# Mutating a minibinder against an Actinomycetes ATPase

The target is an ATPase from Actinomycetes: MTLTQNLRVRLEQEQPLLLRAYPTARINFETLVVVLPDYPLPTGWSHIATDVLFAIPPNYPVGQPDNVCARPDLTLQGGGAPGNNQGLQVHDGRQWLQFSYHLEPGDWHPSADPATGSNLAEYLAGALTRFHETS

The starting binder is: SVKRYLKRVEERDEGYTLTVRIFYAERRDANGEPYPDILSLLVMVEPDDGSPVYLTPAAVKRRRPDRTVLVDADGFVLEVTNDFDVTVLRPPPR

Backbone model:
Amino acid sequence: MTLTQNLRVRLEQEQPLLLRAYPTARINFETLVVVLPDYPLPTGWSHIATDVLFAIPPNYPVGQPDNVCARPDLTLQGGGAPGNNQGLQVHDGRQWLQFSYHLEPGDWHPSADPATGSNLAEYLAGALTRFHETS
Amino acid sequence: SVKRYLKRVEERDEGYTLTVRIFYAERRDANGEPYPDILSLLVMVEPDDGSPVYLTPAAVKRRRPDRTVLVDADGFVLEVTNDFDVTVLRPPPR
């Protein structure tokens, strides 16, 4: 994936906003992912924490990110497969379990000022709600 | 899983403006009536004389069927009702 100059500038603008909300989050500018390490999981999952990843589309911010990933071996407590999973994906040289998530189209509203519109921190905050449902 | 929705609310308080992003699912109560199940909040604080900053999200807890409270690590407390009314219970961090 080739990083365009416009996308680079946008991601550089967003990085301090993302880090204020999620201080341990990282943007990988080469693989175009956001990773939030060691996110705590509620009771009902097989693990107490997971790294979380989502991909940044090449037409971001016009294109909303899609899906959200967790550790590849995540199951429900008791061993069942979690709902809405799309199976294993490779990102950033690692395997991940991918879940379906995106905002409804009318809720994604990017603006030239990332702070005032939809942005990576907003997407991450919404995507993390997948893990608050233990199903 | 259920669909996810986003409501954005601006709340003006003395000396700053909050922009509260409220992520919710639509569920039904015991009477079968729909209500927003608020799952997460993302809060931006814009001081009158400064730049906007996000607060670090903390656990969101439903204290009553109609009330959701956010408490962040620095003691900021925000309450959101099922009608998306926002009240600051303890002001933004020092």

All structures and outcomes here are computed predictions, not measurements.

## Val45 to Ile, Arg62 to Ala

What do these two mutations in the binder's strands do?

Computed binding goes up, and this variant becomes the reference, the design that further mutations build on. Neither position has a steady target contact before or after. Binder Ser1 now rests against target Ser100, but the contacts do not show why the mutations help.

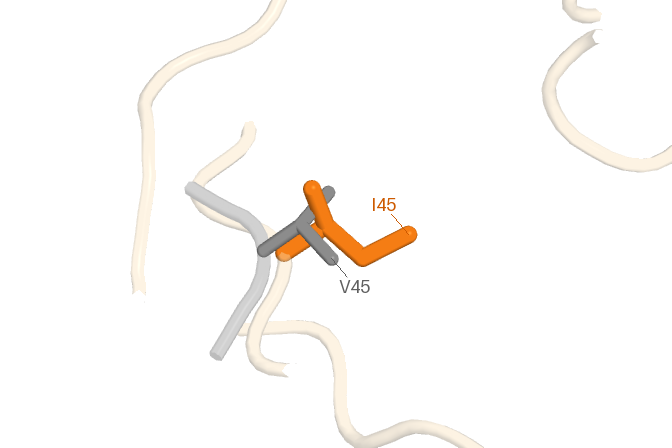
Val45 to Ile, with the old side chain gray and the new one orange; target residues, blue in close-ups, are too distant to appear. Only one of the repeated predictions is pictured each time, with dashes for its possible hydrogen bonds; some don't hold up in repeat predictions, and the text doesn't count them.

## Ser1 to Met, Val2 to Leu, Val9 to Arg, Phe76 to Leu

Can the start of the chain take larger side chains?

In this combination, computed binding goes down sharply, and the binder cannot be placed reliably. In the reference, Ser1 touches target Ser100, while Val2 pairs its backbone with target Ser100 and His102. Extra bulk might disturb that pairing, but the noncontacting positions 9 and 76 could also be responsible.

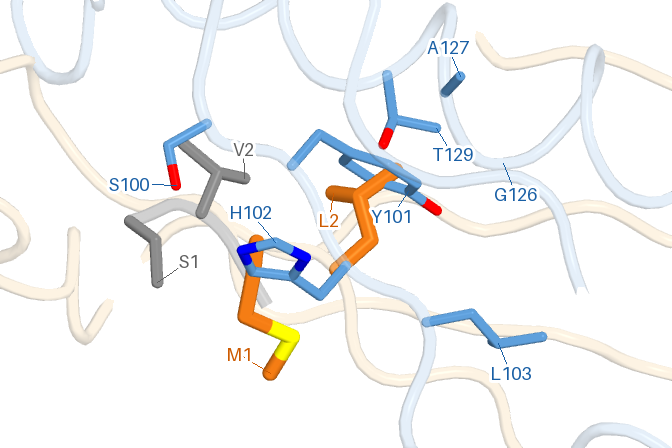
Val2 to Leu and Ser1 to Met, laid onto the reference pose near target Ser100, Tyr101 and His102.

## Tyr5 to Gly, Leu39 to Asn, Pro52 to Asp, Tyr54 to Leu

How does a variant with two fewer tyrosines fare?

Its computed binding goes far down. Gly5 loses the packing against target Glu104, and Asn39 that against target Thr129. Leu54 keeps none of the tyrosine's contacts with target Leu17, Ala21, Ala121 and Asn119, while position 52 stays out of contact. Losing packing at several sites probably adds up.

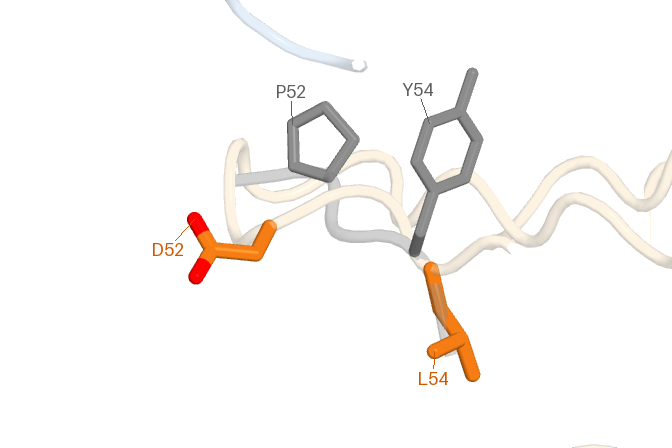
Tyr54 to Leu and Pro52 to Asp, with the old binder laid onto the new pose and no target residue nearby.

## Tyr5 to Arg, Ala30 to Glu

What comes of adding one charge of each sign?

Computed binding goes down steeply, leaving no dependable pose. In the reference, Tyr5 lies against target Glu104, and Ala30 sits in a loop without steady contact. These contacts do not explain so large a loss.

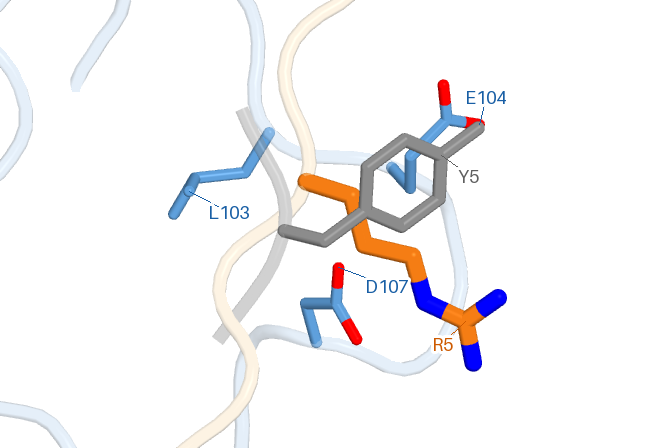
Tyr5 to Arg beside target Leu103, Glu104 and Asp107.

## Arg21 to Lys, Phe23 to Tyr, Leu39 to Gly, Met44 to Ala

How do the second and third strands respond to these swaps?

Computed binding goes down heavily, and the pose becomes uncertain. In the reference, Arg21 forms a salt bridge with target Glu122, Phe23 covers target Glu122, Ala125 and Gly126, and Leu39 meets target Thr129. Met44 only grazes target Ala115. Three mutations thus face one target helix and may together spoil the fit.

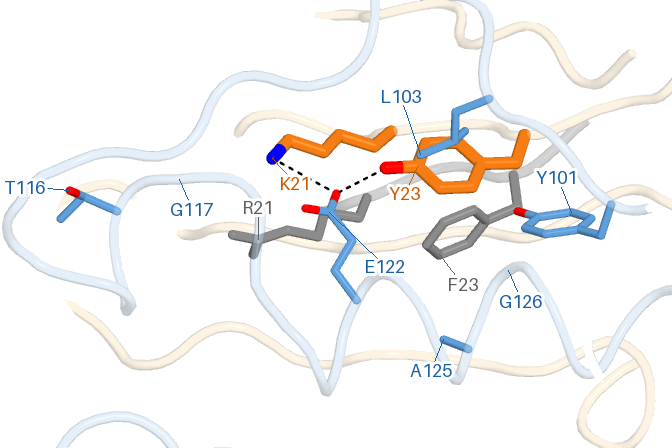
Phe23 to Tyr and Arg21 to Lys near target Gly117, Glu122, Ala125 and Gly126.

## Tyr5 to Arg, Glu11 to Tyr, Glu46 to Arg, Val77 to Glu

What does Arg5 do in different company?

Computed binding goes up, and all four mutations enter the reference. Arg5, on the first strand, keeps the packing against target Glu104 and adds a salt bridge to target Asp107. Binder Ser1 now hydrogen-bonds to target Ser100 and His102.

A positive charge plausibly suits this acidic patch. The other three positions make no steady contact, yet Arg5 cannot take sole credit, especially given its earlier result alongside Glu30.

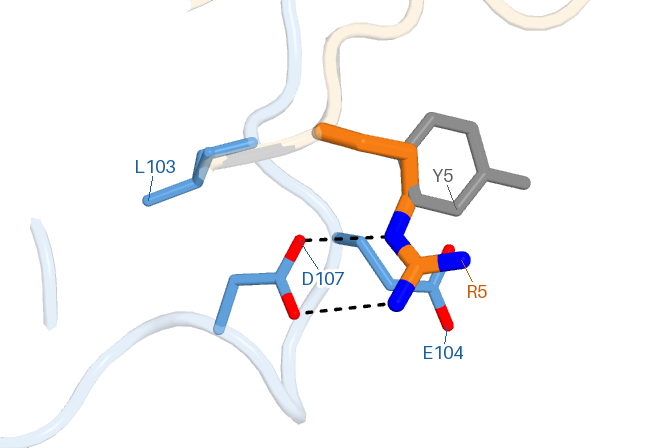
Tyr5 to Arg with target Leu103, Glu104 and Asp107.

## Ser1 to Phe, Val2 to Thr, Arg5 to Leu, Phe23 to Ala

What if position 1 gains a ring while position 23 loses one?

Computed binding goes down a long way. Thr2 no longer pairs with target Ser100 and His102, and binder Arg4 loses its backbone pairing too. Leu5 cannot form the salt bridge to target Asp107, and Ala23 merely brushes target Thr129. Both strand pairing and helix packing appear to suffer.

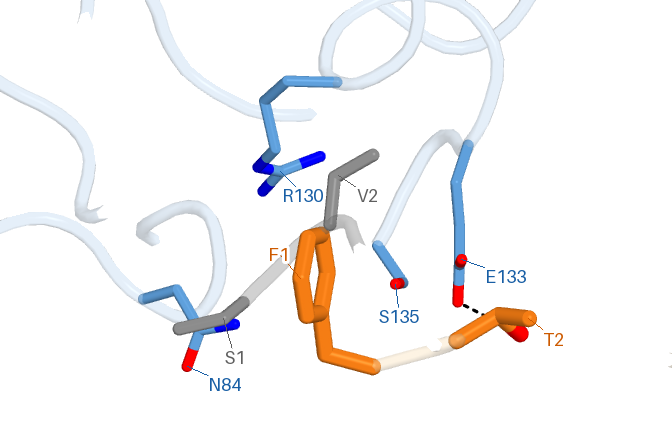
Val2 to Thr and Ser1 to Phe near target Asn84, Arg130 and Glu133, with the old binder laid onto the new pose.

## Ser1 to Trp, Arg4 to Glu, Leu6 to Ile, Arg21 to Lys

How does a variant with a reversed charge at position 4 behave?

Computed binding goes down sharply. Glu4 still touches target Tyr101 and Thr129 but loses the backbone pairing and the salt bridge to target Glu133, which probably repels it. Ile6 loses a backbone hydrogen bond to target Asp107. Lys21 keeps the bridge to target Glu122 but not the bond to target Gly117.

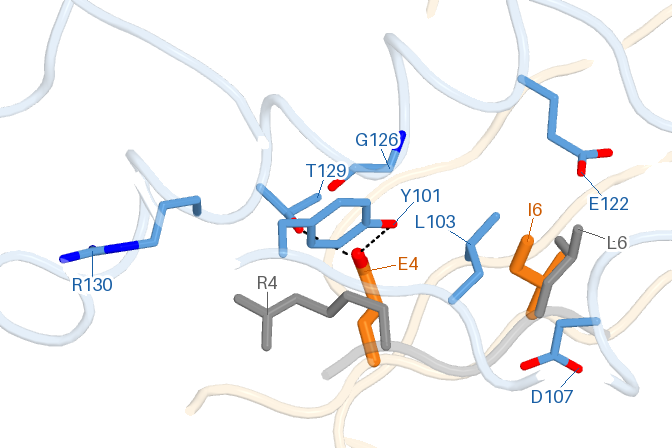
Arg4 to Glu and Leu6 to Ile among target Tyr101, Leu103, Asp107 and Thr129.

## Ser1 to Leu, Arg27 to Glu

What follows from a nonpolar first residue and an acidic position 27?

Computed binding goes down. Leu1 trades serine's hydrogen bonds to target Ser100 and His102 for packing, and Glu27, on the second strand, loses the salt bridge to target Glu133. Either polar loss could account for the result.

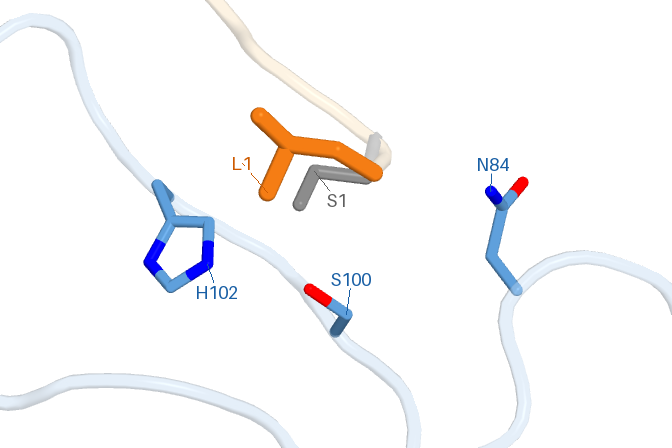
Ser1 to Leu beside target Asn84, Ser100 and His102.

## Val2 to Leu, Ala30 to Glu

What do these two previously tried mutations do as a pair?

Computed binding stays about level, and the reference is unchanged. Like valine, Leu2 nestles against target Asn84, Tyr101 and Arg130 and preserves the backbone pairing. Glu30 makes no steady contact. Both are tolerated here, suggesting that the earlier losses depended on the surrounding sequence.

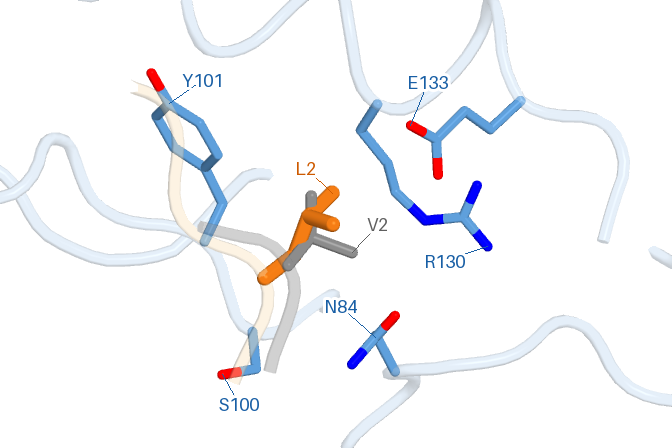
Val2 to Leu among target Asn84, Tyr101 and Arg130.

## Ser1 to His, Leu6 to Tyr, Arg21 to Asn, Pro57 to Met

Does a larger residue 6 go with a shorter residue 21?

In this variant, computed binding goes far down. Tyr6 adds hydrogen bonds to target Ser118 and Glu122, but neutral Asn21 loses the salt bridge to the latter. Met57 leaves target Ala21 and Tyr22, His1 loses serine's bonds, and binder Val2 sheds contacts. The new bonds apparently cannot offset these losses.

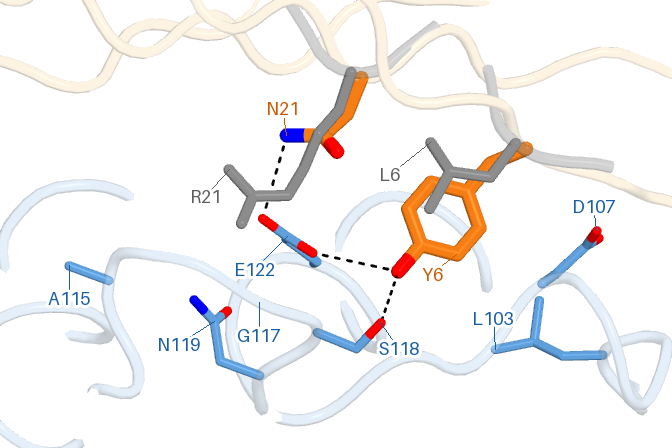
Leu6 to Tyr and Arg21 to Asn near target Asp107, Ser118 and Glu122.

## Lys3 to Gln, Phe23 to Arg

Can arginine stand in for an aromatic ring?

Computed binding goes down steeply. Position 3 hardly touches the target in either form, so position 23 is the likelier cause. Arg23 retains contact only with target Gly126, and binder Leu42 comes off target Ala125. Those small helix residues offer a flat, nonpolar surface that probably suits a ring better than a charge.

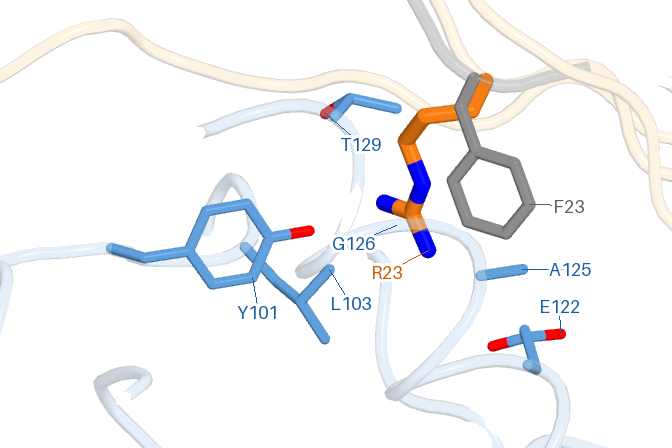
Phe23 to Arg facing target Glu122, Ala125 and Gly126.

## Ser1 to Arg, Arg5 to Phe, Arg21 to Tyr, Val53 to Asp

What happens when two arginines become aromatic?

Computed binding goes down by a wide margin. Phe5 and Tyr21 only skim target Asp107 and Glu122, their former salt-bridge partners. Asp53 loses a backbone bond to target Arg20. Although Arg1 bonds to target His102, binder Val2 and Arg4 stop pairing with it. Rings seem poor substitutes for positive charge here.

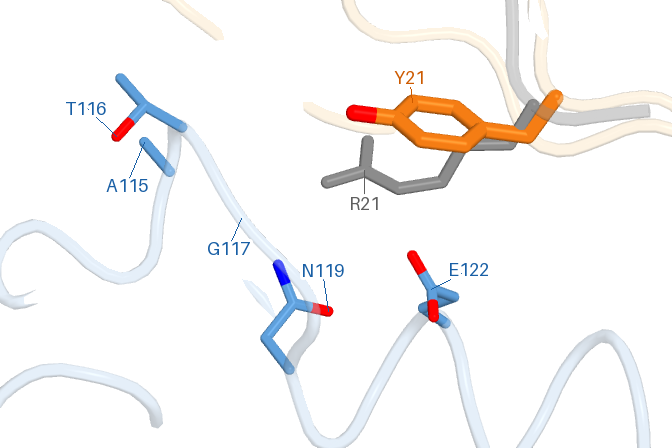
Arg21 to Tyr near target Ala115, Gly117 and Glu122.

## Arg4 to Leu, Arg5 to Tyr, Met44 to Ala, Ala62 to Arg

How do two reversions combine with Leu4 and Ala44?

Together they send computed binding down. Leu4 keeps contact with target Tyr101 and Thr129 but lacks arginine's hydrogen bonds and salt bridge. Tyr5 loses steady contact, Ala44 scarcely reaches target Ala115, and position 62 remains uninvolved. Packing alone seems unable to replace the first strand's polar network.

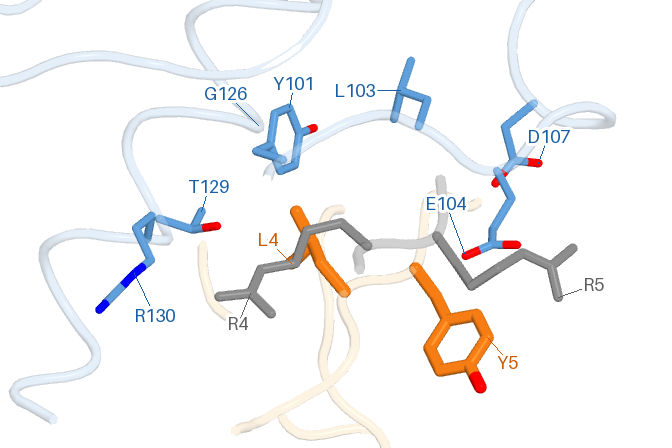
Arg4 to Leu and Arg5 to Tyr near target Tyr101, Glu104, Asp107 and Thr129.

## Ser1 to Gly, Val2 to Met, Arg8 to Phe, Leu42 to Phe

What does more hydrophobic bulk bring?

Computed binding goes down greatly. Met2 preserves the backbone pairing, and Phe42 adds target Ala21 to leucine's contacts with target Ala121, Glu122 and Ala125. Gly1 loses serine's hydrogen bonds, Phe8 loosens contact with target Gly117, and binder Pro57 leaves target Ala21. These changes only partly explain the size of the drop.

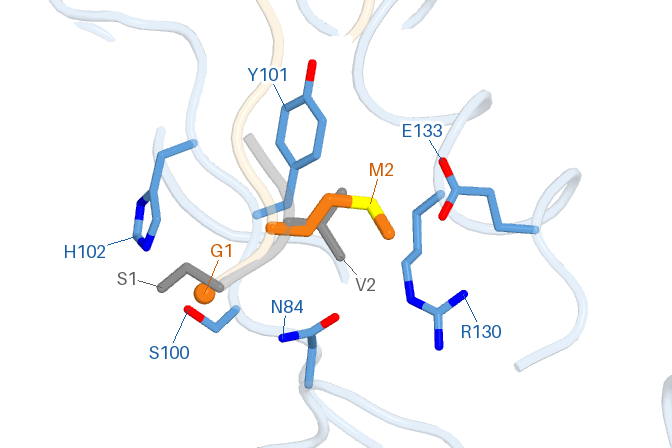
Val2 to Met and Ser1 to Gly beside target Ser100, Tyr101, His102 and Arg130.

## Arg4 to Lys, Leu6 to Asp, Leu39 to Val, Leu55 to Met

How do three conservative swaps and a new acid fare?

Computed binding goes down sharply, and the binder shifts. Lys4 and Asp6 lose all steady contact, Val39 moves from target Thr129 to His132, and Met55 gives up leucine's hold on target Leu17 and Ala21. Leu6 lies against target Asp107 and Glu122 in the reference, so an acid there is plausibly repelled.

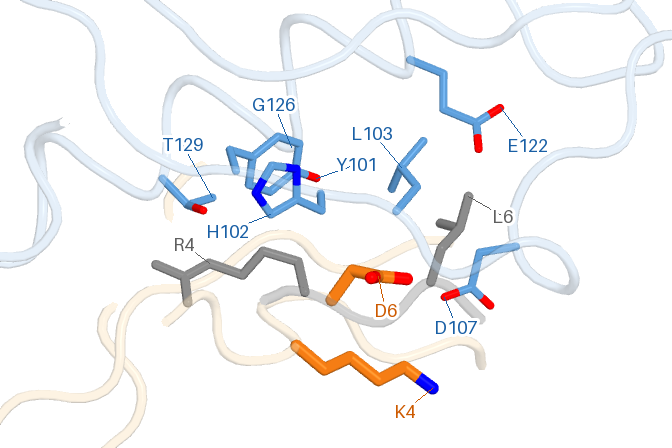
Arg4 to Lys and Leu6 to Asp near target Tyr101, Asp107, Glu122 and Thr129.

## Arg5 to Lys, Leu55 to Asn

Is it enough to keep one residue's charge and the other's rough size?

Computed binding goes down. Lys5 still touches target Glu104 but makes no salt bridge to target Asp107. Asn55, on the fourth strand, loses the packing against target Leu17 and Ala21 and the backbone bond to the latter. Arginine's reach and leucine's nonpolar surface may both matter.

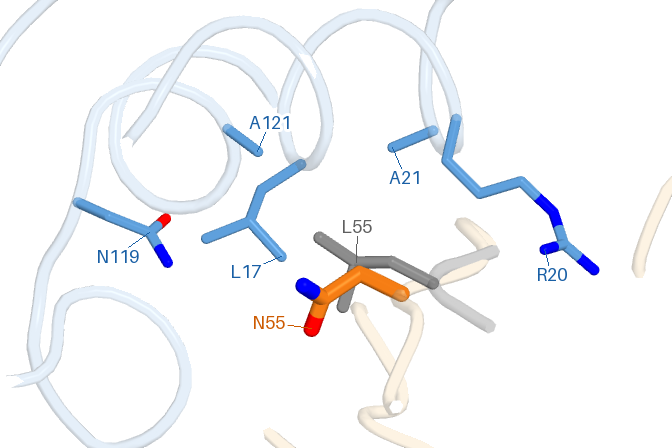
Leu55 to Asn near target Leu17, Arg20 and Ala21.

## Ser1 to His, Arg5 to Asn

Can other polar residues serve at positions 1 and 5?

With this pair, computed binding goes down. His1 lacks serine's bonds to target Ser100 and His102. Asn5, short and neutral, engages neither target Glu104 nor Asp107, and binder Arg4 loses its backbone bond to target Glu104. The first strand appears less well anchored.

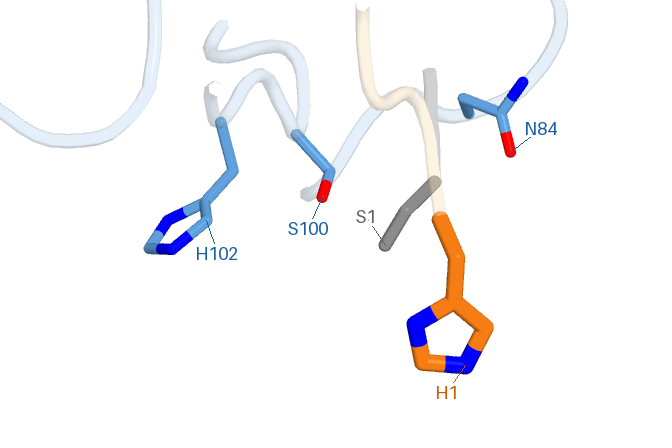
Ser1 to His beside target Asn84, Ser100 and His102.

## Arg4 to His, Leu6 to Phe

Do rings suit positions 4 and 6?

Computed binding goes down, and the pose moves. His4 touches target Asp107 in place of arginine's whole network, Phe6 only grazes target Glu122, and binder Ser1 loses its hydrogen bonds. Histidine's shorter reach or phenylalanine's bulk could be displacing the strand.

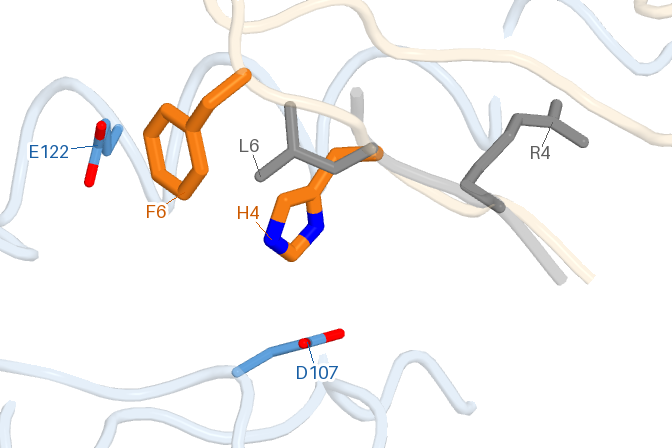
Arg4 to His and Leu6 to Phe near target Asp107 and Glu122, with the old binder laid onto the new pose.

## The resulting design

The best design carries Tyr5 to Arg, Glu11 to Tyr, Val45 to Ile, Glu46 to Arg, Arg62 to Ala and Val77 to Glu. Its computed binding is far above that of the start, and its interface is predicted with confidence. Among the mutated residues, only Arg5 steadily contacts the target.

Its sequence is: SVKRRLKRVEYRDEGYTLTVRIFYAERRDANGEPYPDILSLLVMIRPDDGSPVYLTPAAVKARRPDRTVLVDADGFELEVTNDFDVTVLRPPPR

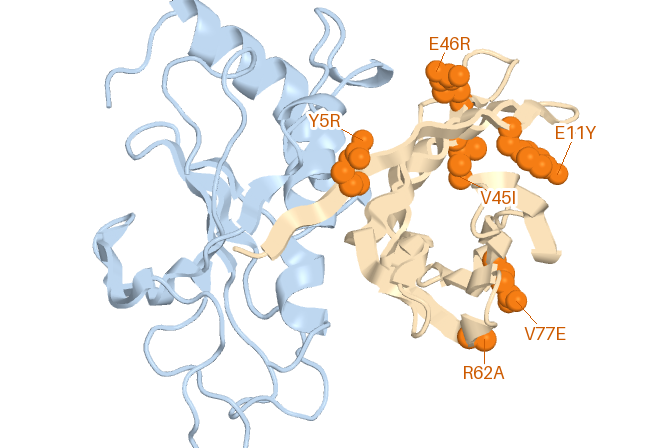
The final complex, with the target pale blue, the binder pale orange and the mutated side chains as orange spheres.

## What this target wants from a binder

The predictions favor a first strand whose backbone pairs with target Ser100, His102 and Glu104, with serine at binder position 1, valine or leucine at 2, and leucine at 6. They favor arginines facing the target's acids: binder positions 4 and 27 toward Glu133, 5 toward Asp107, and 21 toward Glu122.

Nonpolar side chains complete the modelled interface. Binder Phe23, Leu39 and Leu42 cover the target helix from Ala121 to Thr129, Met44 meets target Ala115, and Leu55 and Pro57 cover target Leu17, Ala21 and Tyr22.

Because mutations come in groups, each preference is an inference. The predictions argue against acids at binder positions 4, 6 and 27, replacing the salt-bridging arginines, bulk at position 1, and small or polar residues at 23, 39 and 55.